# Reading substitutions in a nanobody against a MIP18 family-like protein

The target is a MIP18 family-like domain-containing protein from Bacteroidota, possibly just one domain of it. The binder is a nanobody.

Target sequence: MNTIFDLAQRITKVEHPYIKNSLTNLGIVTDIDLEDDLVQLEFVWPFPNIPIREELIASIENVVNDLGFKLSFTERIMTPQEKNEFLVLEKSGWKGKPKA

Starting nanobody: QVQLQESGGGLVQAGGSLRLSCAASRSLSAILATNWYRQPPGMQRELVATIAHNGDTDYADSVKGRFTISRDRARNTVYLQMNSLKPEDTGVYYCNAQRLDLTTVTTLDYWGQGTQVTVSS

Backbone model:
């Protein structure tokens, strides 16, 4: 049984709603670890006051909870280097803003 | 970086017992499995016992009923209890930990340096 492998696969496949890339590839979700049934990770935001912060957190939390784990997370703002990498990926994968 | 250190090997008479230890240098998270391998003289390394993350165990047919793998999470240590030892059990025993990097979904293998087990007739 590879529930840990399923957890990793599910988390790393969560995609940004506006960017054709995963939250992990974008650097928004990182440092994923597991102790017992507690998944620990870090959200790294490209700027303060992300309008869809709660949506992004929920997209990860739903996956974690669906597999029977609990989520604990910390948050920080991207360094300038991380933000530059994010902006390149955002530009190349931009899906267009949904109407709402 | 994680380092694995085996201990508990040595010389023992046939029918005897040994307990091998595999200690990790730090707490290991996201471990898919911890394994014991052995390499008999002049032969390829072979899997002996496995303990999965969920505690499920599996054994090579040649050691079933004689060897027991177990885990002490508080001590970051996995054990191999070897009973009713035979000369055929002689070899270098290696500890292997398969860790999953949850962020990249990449399996990483960690190996110890090995501990010699010699079973005399």
């Amino acid at each position: 049984m590879n529930t840990i492998f399923d957890l990793a696969q599910r988390i790393t496949k969560v995609e940004h709603p506006y960017i054709k890339n995963s939250l992990t590839n974008l650097g928004i979700v990182t440092d994923i670890d597991l102790e017992d049934d507690l998944v620990q990770l870090e959200f790294v935001w490209p700027f303060p006051n992300i309008p869809i912060r709660e949506e992004l957190i929920a997209s990860i939390e739903n996956v974690v909870n669906d597999l029977g784990f609990k989520l604990s997370f910390t948050e920080r703002i991207m360094t300038p280097q991380e933000k530059n990498e994010f902006l390149v990926l955002e530009k190349s994968g931009w899906k267009g803003k949904p109407k709402a | 970086q994680v380092q694995l250190q085996e201990s508990g090997g040595g010389l023992v008479q046939a029918g005897g017992s040994l307990r091998l230890s595999c200690a990790a240098s730090r707490s290991l998270s996201a471990i898919l499995a911890t394994n014991w391998y052995r390499q008999p003289p002049g032969m390829q390394r072979e899997l002996v016992a496995t303990i999965a993350h969920n505690g499920d165990t599996d054994y090579a047919d040649s050691v079933k009923g004689r060897f027991t793998i177990s885990r002490d999470r508080a001590r970051n240590t996995v054990y191999l209890q070897m009973n009713s030892l035979k000369p055929e059990d002689t070899g270098v025993y290696y500890c292997n930990a398969q860790r999953l990097d949850l962020t990249t979904v990449t399996t990483l293998d960690y190996w110890g340096q090995g501990t010699q087990v010699t079973v005399s007739s």

The site combines a helix face (target I4, F5, L7, A8, Q9 and T12) with a neighbouring strand and its loops (target T30 to D36). Numbering is sequential along each chain, not an antibody scheme. Every structure here is computed, and every binding outcome is judged from those models rather than measured.

All substitutions are in the binder. Each design is built on and compared with the reference, the best design so far.

## S29D and L102N

Q: Only improved binders are worth making. Does S29D with L102N qualify?

A: It doesn't; predicted binding goes down. In the reference, S29 in CDR1 hydrogen-bonds to target D33, and L102 in CDR3 rests against target A8, I32, D33 and L34. The design has no reliable pose. Aspartate may repel target D33, while asparagine probably suits the largely nonpolar patch poorly.

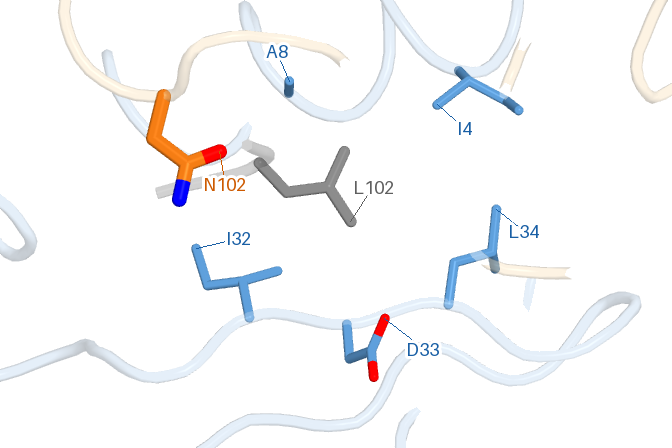
L102N overlaid on the reference pose near target A8, I32 and L34, with the old side chain gray, the new one orange and target residues blue. In every panel, a dashed line is a polar contact in that particular model; the description keeps to bonds found in a majority of the models.

## L100I and T103W

Q: Do L100I and T103W make the association less stable?

A: Yes, it is predicted to be less stable. In CDR3, L100 lies against target I4 and F5, and T103 hydrogen-bonds to the backbone of target I32. Neither replacement can be placed with confidence. Isoleucine branches closer to the backbone and tryptophan is much bulkier, so either could spoil the fit.

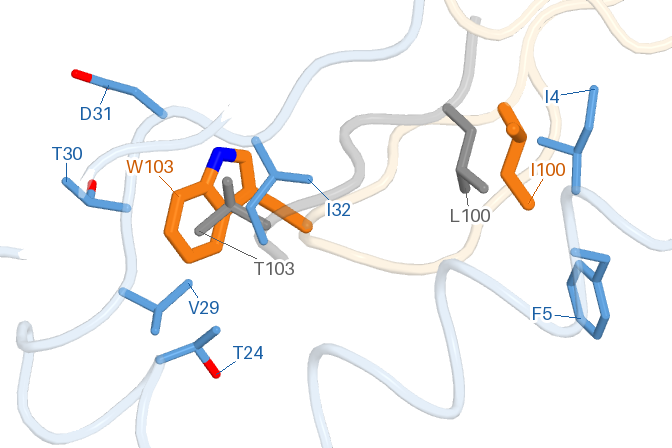
T103W and L100I with target I4, F5, D31 and I32.

## S29F, L102V and V105N

Q: True or false: S29F, L102V and V105N together boost affinity.

A: False; predicted affinity falls. V105 in CDR3 normally covers target F5, A8, Q9 and T12. This design makes it polar, shortens L102 and removes the hydroxyl of S29. No dependable pose emerges, and the three effects cannot be separated.

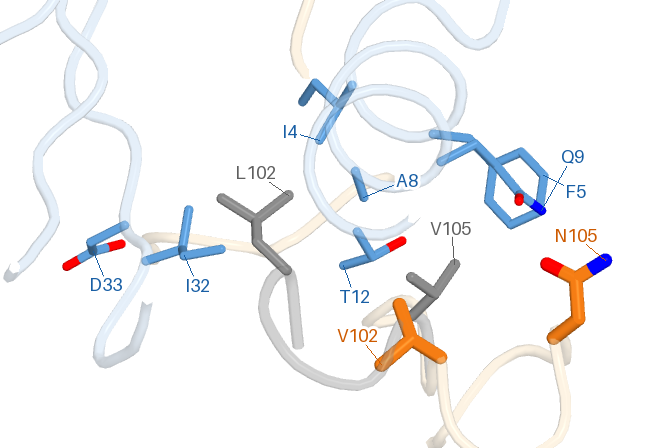
L102V and V105N overlaid on the reference pose near target F5, A8, T12 and I32.

## L32N and L102Y

Q: Would L32N with L102Y disrupt binding?

A: Yes, modelled binding is weaker. L32 in CDR1 contacts target I4, a nonpolar partner that asparagine probably suits less well. Tyrosine may fit poorly where L102 sits, though the new contacts are too uncertain to tell.

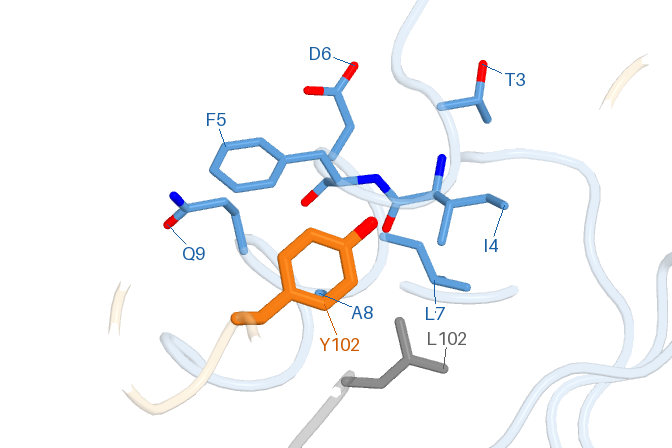
L102Y overlaid on the reference pose near target I4, L7 and A8.

## S29I and T103Y

Q: How is binding affected by S29I and T103Y?

A: Negatively, the prediction says. Both replace small residues that hydrogen-bond to the target, at D33 and the I32 backbone respectively. The pose becomes uncertain, perhaps because larger side chains cannot reproduce those close polar contacts.

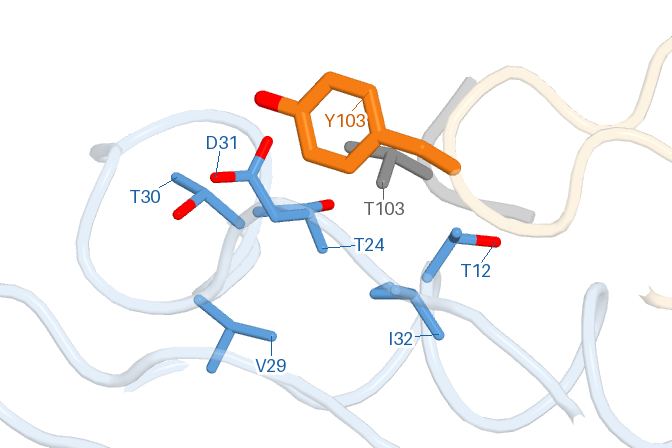
T103Y with target T30, D31 and I32.

## T34V and T103R

Q: Do T34V and T103R sacrifice binding strength?

A: Yes, predicted strength drops, and no pose is convincing. Binder T34 in CDR1 has no consistent target contact. Suspicion therefore falls on the long arginine replacing T103 beside the target backbone, although the pair is not tested apart.

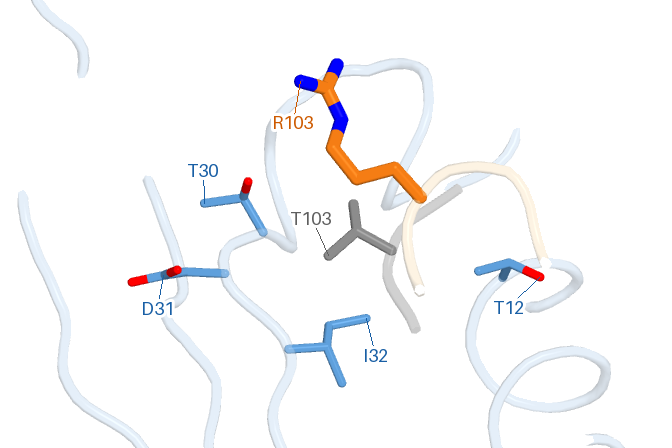
T103R overlaid on the reference pose near target T30, D31 and I32.

## H53L, T57I and T107V

Q: The budget covers only improvements. Do H53L, T57I and T107V qualify?

A: They do; predicted binding goes up, and this becomes the reference. H53 in CDR2 sits against target I4, which L53 only grazes. Positions 57 (CDR2) and 107 (CDR3) make no lasting contact before or after. All three become more hydrophobic, but the contacts do not explain the gain.

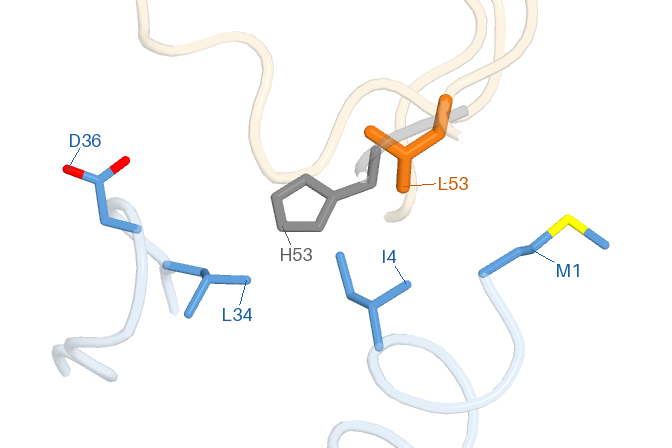
H53L with target M1, I4, L34 and D36.

## I31M and D56N

Q: Do I31M and D56N destabilize the association?

A: No, the computed association is more stable, and both are carried forward. Neither position 31 (CDR1) nor 56 (CDR2) steadily touches the target in either form, but binder S27 gains contact with target E35. The effect may be indirect, through loop shape or one less negative charge near an acidic target.

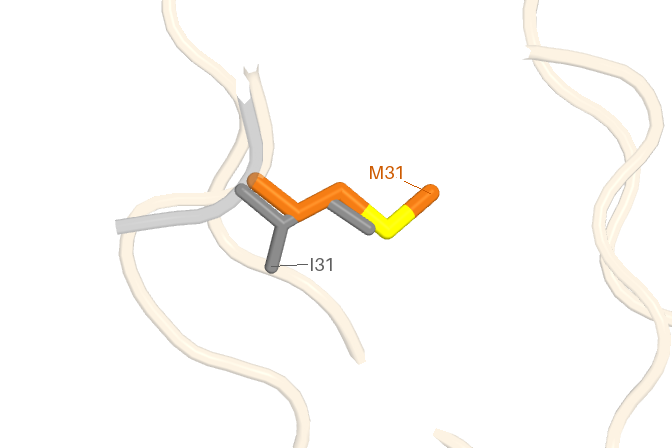
I31M, with no target residue close enough to be drawn.

## L102I and T103S

Q: True or false: L102I with T103S raises affinity.

A: False; predicted affinity falls sharply. In the current reference, L102 nestles against target L7, A8 and I32, while T103 touches target I32 and hydrogen-bonds to the backbone of D31 and I32. These mild substitutions leave no credible pose. Since serine keeps a hydroxyl and isoleucine stays hydrophobic, exact shape seems to matter at one or both positions.

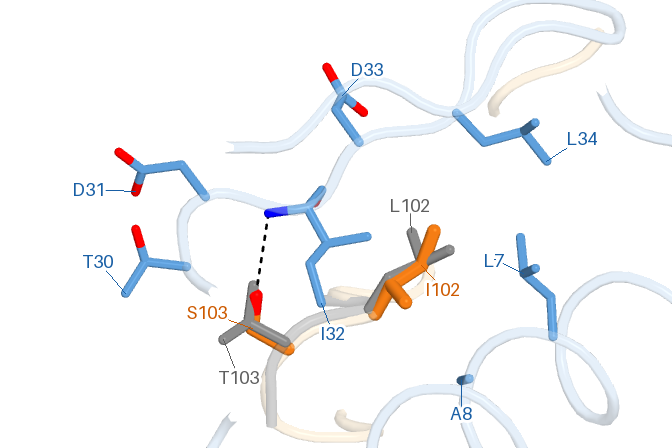
L102I and T103S with target L7, A8, D31 and I32.

## A30S and T103R

Q: Would A30S with T103R disrupt binding?

A: Yes, severely, according to the model, which finds no reliable pose. A30 in CDR1 only brushes target I4, whereas T103 holds the target backbone. Arginine has now accompanied a loss with different partners, suggesting that nearby target D31 does not make a positive charge enough to replace threonine's fit.

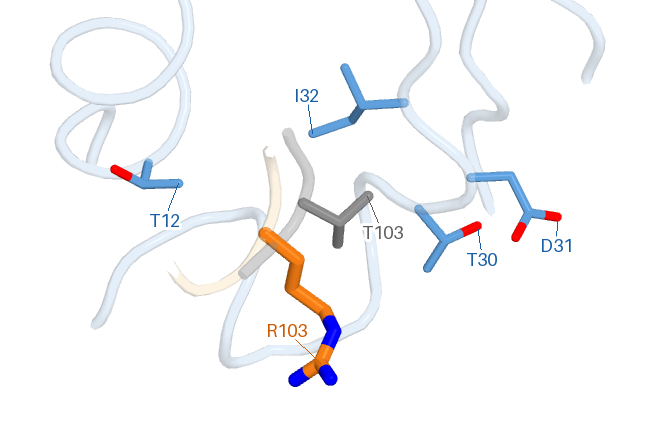
T103R with target T12, T30, D31 and I32.

## L102M, V105L and V107E

Q: What do L102M, V105L and V107E do to binding?

A: They are predicted to weaken it. M102 keeps leucine's contacts and also reaches target I4, D33 and L34. However, L105 retains target A8 and Q9 but loses T12, and charged E107 gives up the contact V107 now makes with target F5. Binder L32 and L53 also lose target F5 and I4, respectively. Wider reach at one position apparently cannot offset poorer coverage of the helix.

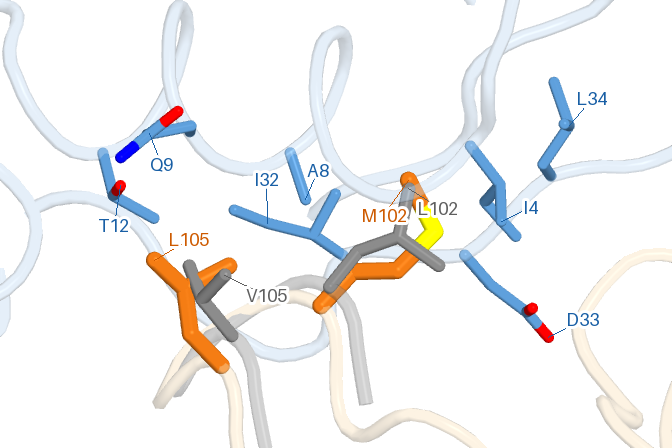
L102M and V105L with target I4, A8, Q9, T12 and I32.

## S27G and L108N

Q: Is binding strength sacrificed by S27G and L108N?

A: No, predicted strength improves, making this the reference. G27 in CDR1 loses serine's contact with target E35, and position 108 in CDR3 has no steady contact either way. Meanwhile, L102 gains target I4. The loops may settle more favorably, but neither substitution can be credited alone.

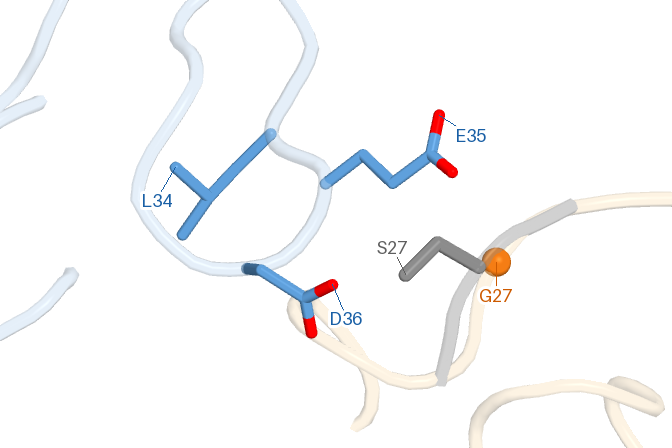
S27G with target L34, E35 and D36.

## S29T and V105N

Q: If only gains earn a place, does S29T with V105N qualify?

A: It doesn't; expected binding declines. S29 now lies against target L34 and E35 and hydrogen-bonds to the D36 backbone; T29 keeps only L34. V105 touches target A8 and T12; N105 keeps only A8. L102 trades target L7 for D33 and L34, and V107 loses target F5. Both replacements appear to fit less snugly.

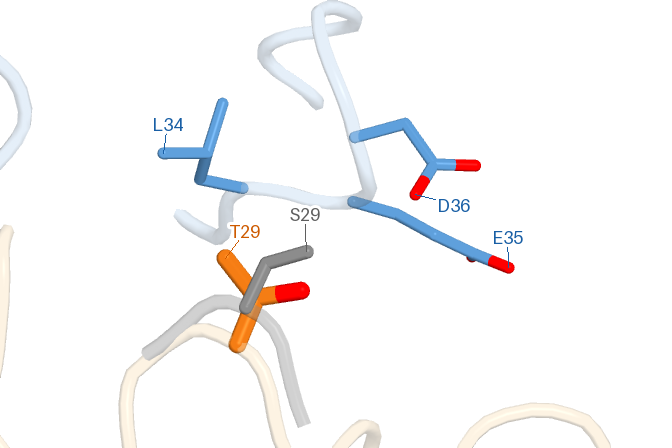
S29T with target L34, E35 and D36.

## S29D and L32D

Q: Is the complex less stable with S29D and L32D?

A: Yes, its predicted stability is far lower, with no trustworthy pose. One aspartate replaces S29 beside acidic target E35 and D36, and the other replaces L32 against target F5. Charge repulsion and lost hydrophobic contact are both plausible causes.

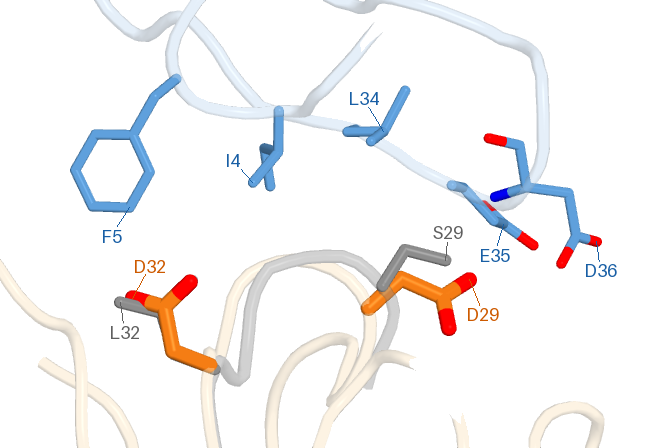
S29D and L32D overlaid on the reference pose near target F5, E35 and D36.

## R99I and V105M

Q: True or false: R99I with V105M increases affinity.

A: False; computed affinity drops steeply, and the pose is unresolved. R99 in CDR3 forms a salt bridge with target D33, which isoleucine cannot make. Methionine may also fit target A8 and T12 less well than compact valine.

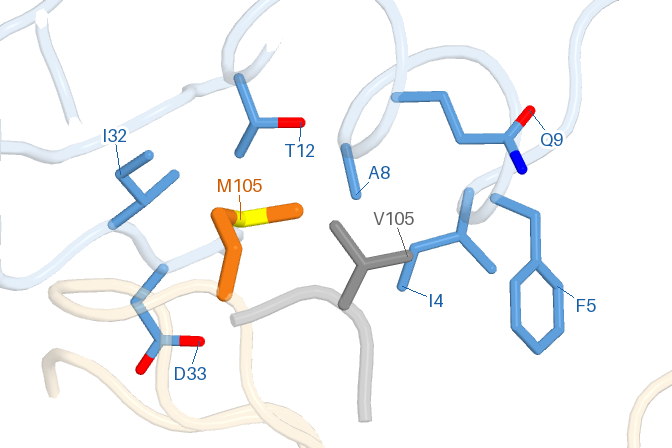
V105M overlaid on the reference pose near target A8, Q9 and T12.

## S29L and V107F

Q: Would S29L and V107F upset binding?

A: Yes, predicted binding is much weaker. L29 touches target L34 and D36 but loses E35 and the backbone hydrogen bond. F107 meets target M1 instead of F5. Binder L53 gains target M1 and V105 gains target F5, but L32 loses target F5 and L102 loses target I4 and L7. The added bulk seems to shift the binder on the helix.

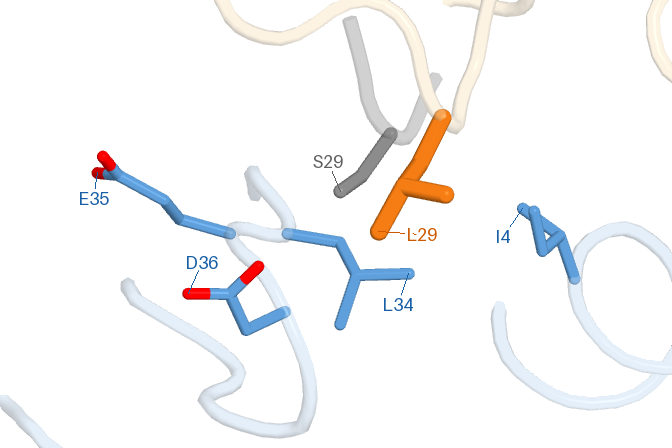
S29L with target I4, L34, E35 and D36.

## L100F and L102W

Q: How does binding respond to L100F and L102W?

A: Very poorly, in the prediction. L100 covers target I4 and F5, and L102 fits among target I4, L7, A8 and I32. With aromatic rings at both, no convincing pose remains, suggesting that hydrophobicity cannot make up for a changed shape.

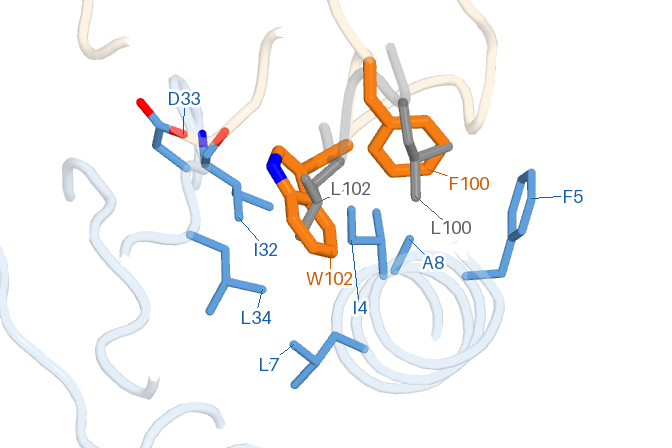
L102W and L100F with target I4, F5, L7, A8 and I32.

## What this target wants

The best design carries S27G, I31M, H53L, D56N, T57I, T107V and L108N. It is predicted to bind far better than the start, with moderate confidence in its interface.

Final nanobody: QVQLQESGGGLVQAGGSLRLSCAASRGLSAMLATNWYRQPPGMQRELVATIALNGNIDYADSVKGRFTISRDRARNTVYLQMNSLKPEDTGVYYCNAQRLDLTTVTVNDYWGQGTQVTVSS

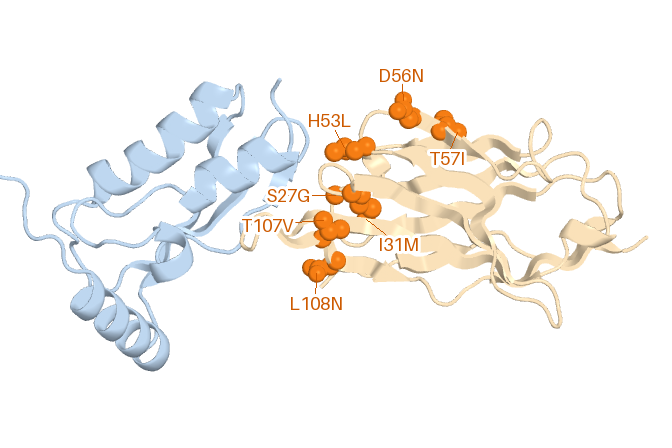
The final complex, with the target pale blue, the binder pale orange and side chains that differ from the start as orange spheres.

The predictions favor aliphatic side chains over the target helix: binder L100 and L102 at the centre, with L32, L53, V105 and V107 around them. Along the target strand and loops, they favor small hydroxyl-bearing residues, binder S29 and T103, for backbone hydrogen bonds, and positive R26 and R99 to pair with target D33.

They disfavor added bulk at binder positions 29, 100, 102, 103 and 105, and acidic residues facing target F5 or the acidic stretch from D33 to D36. Even conservative changes to the central contacts accompany losses, while gains come from changes at the margins. Because substitutions always come in groups, these preferences remain inferences for any single position.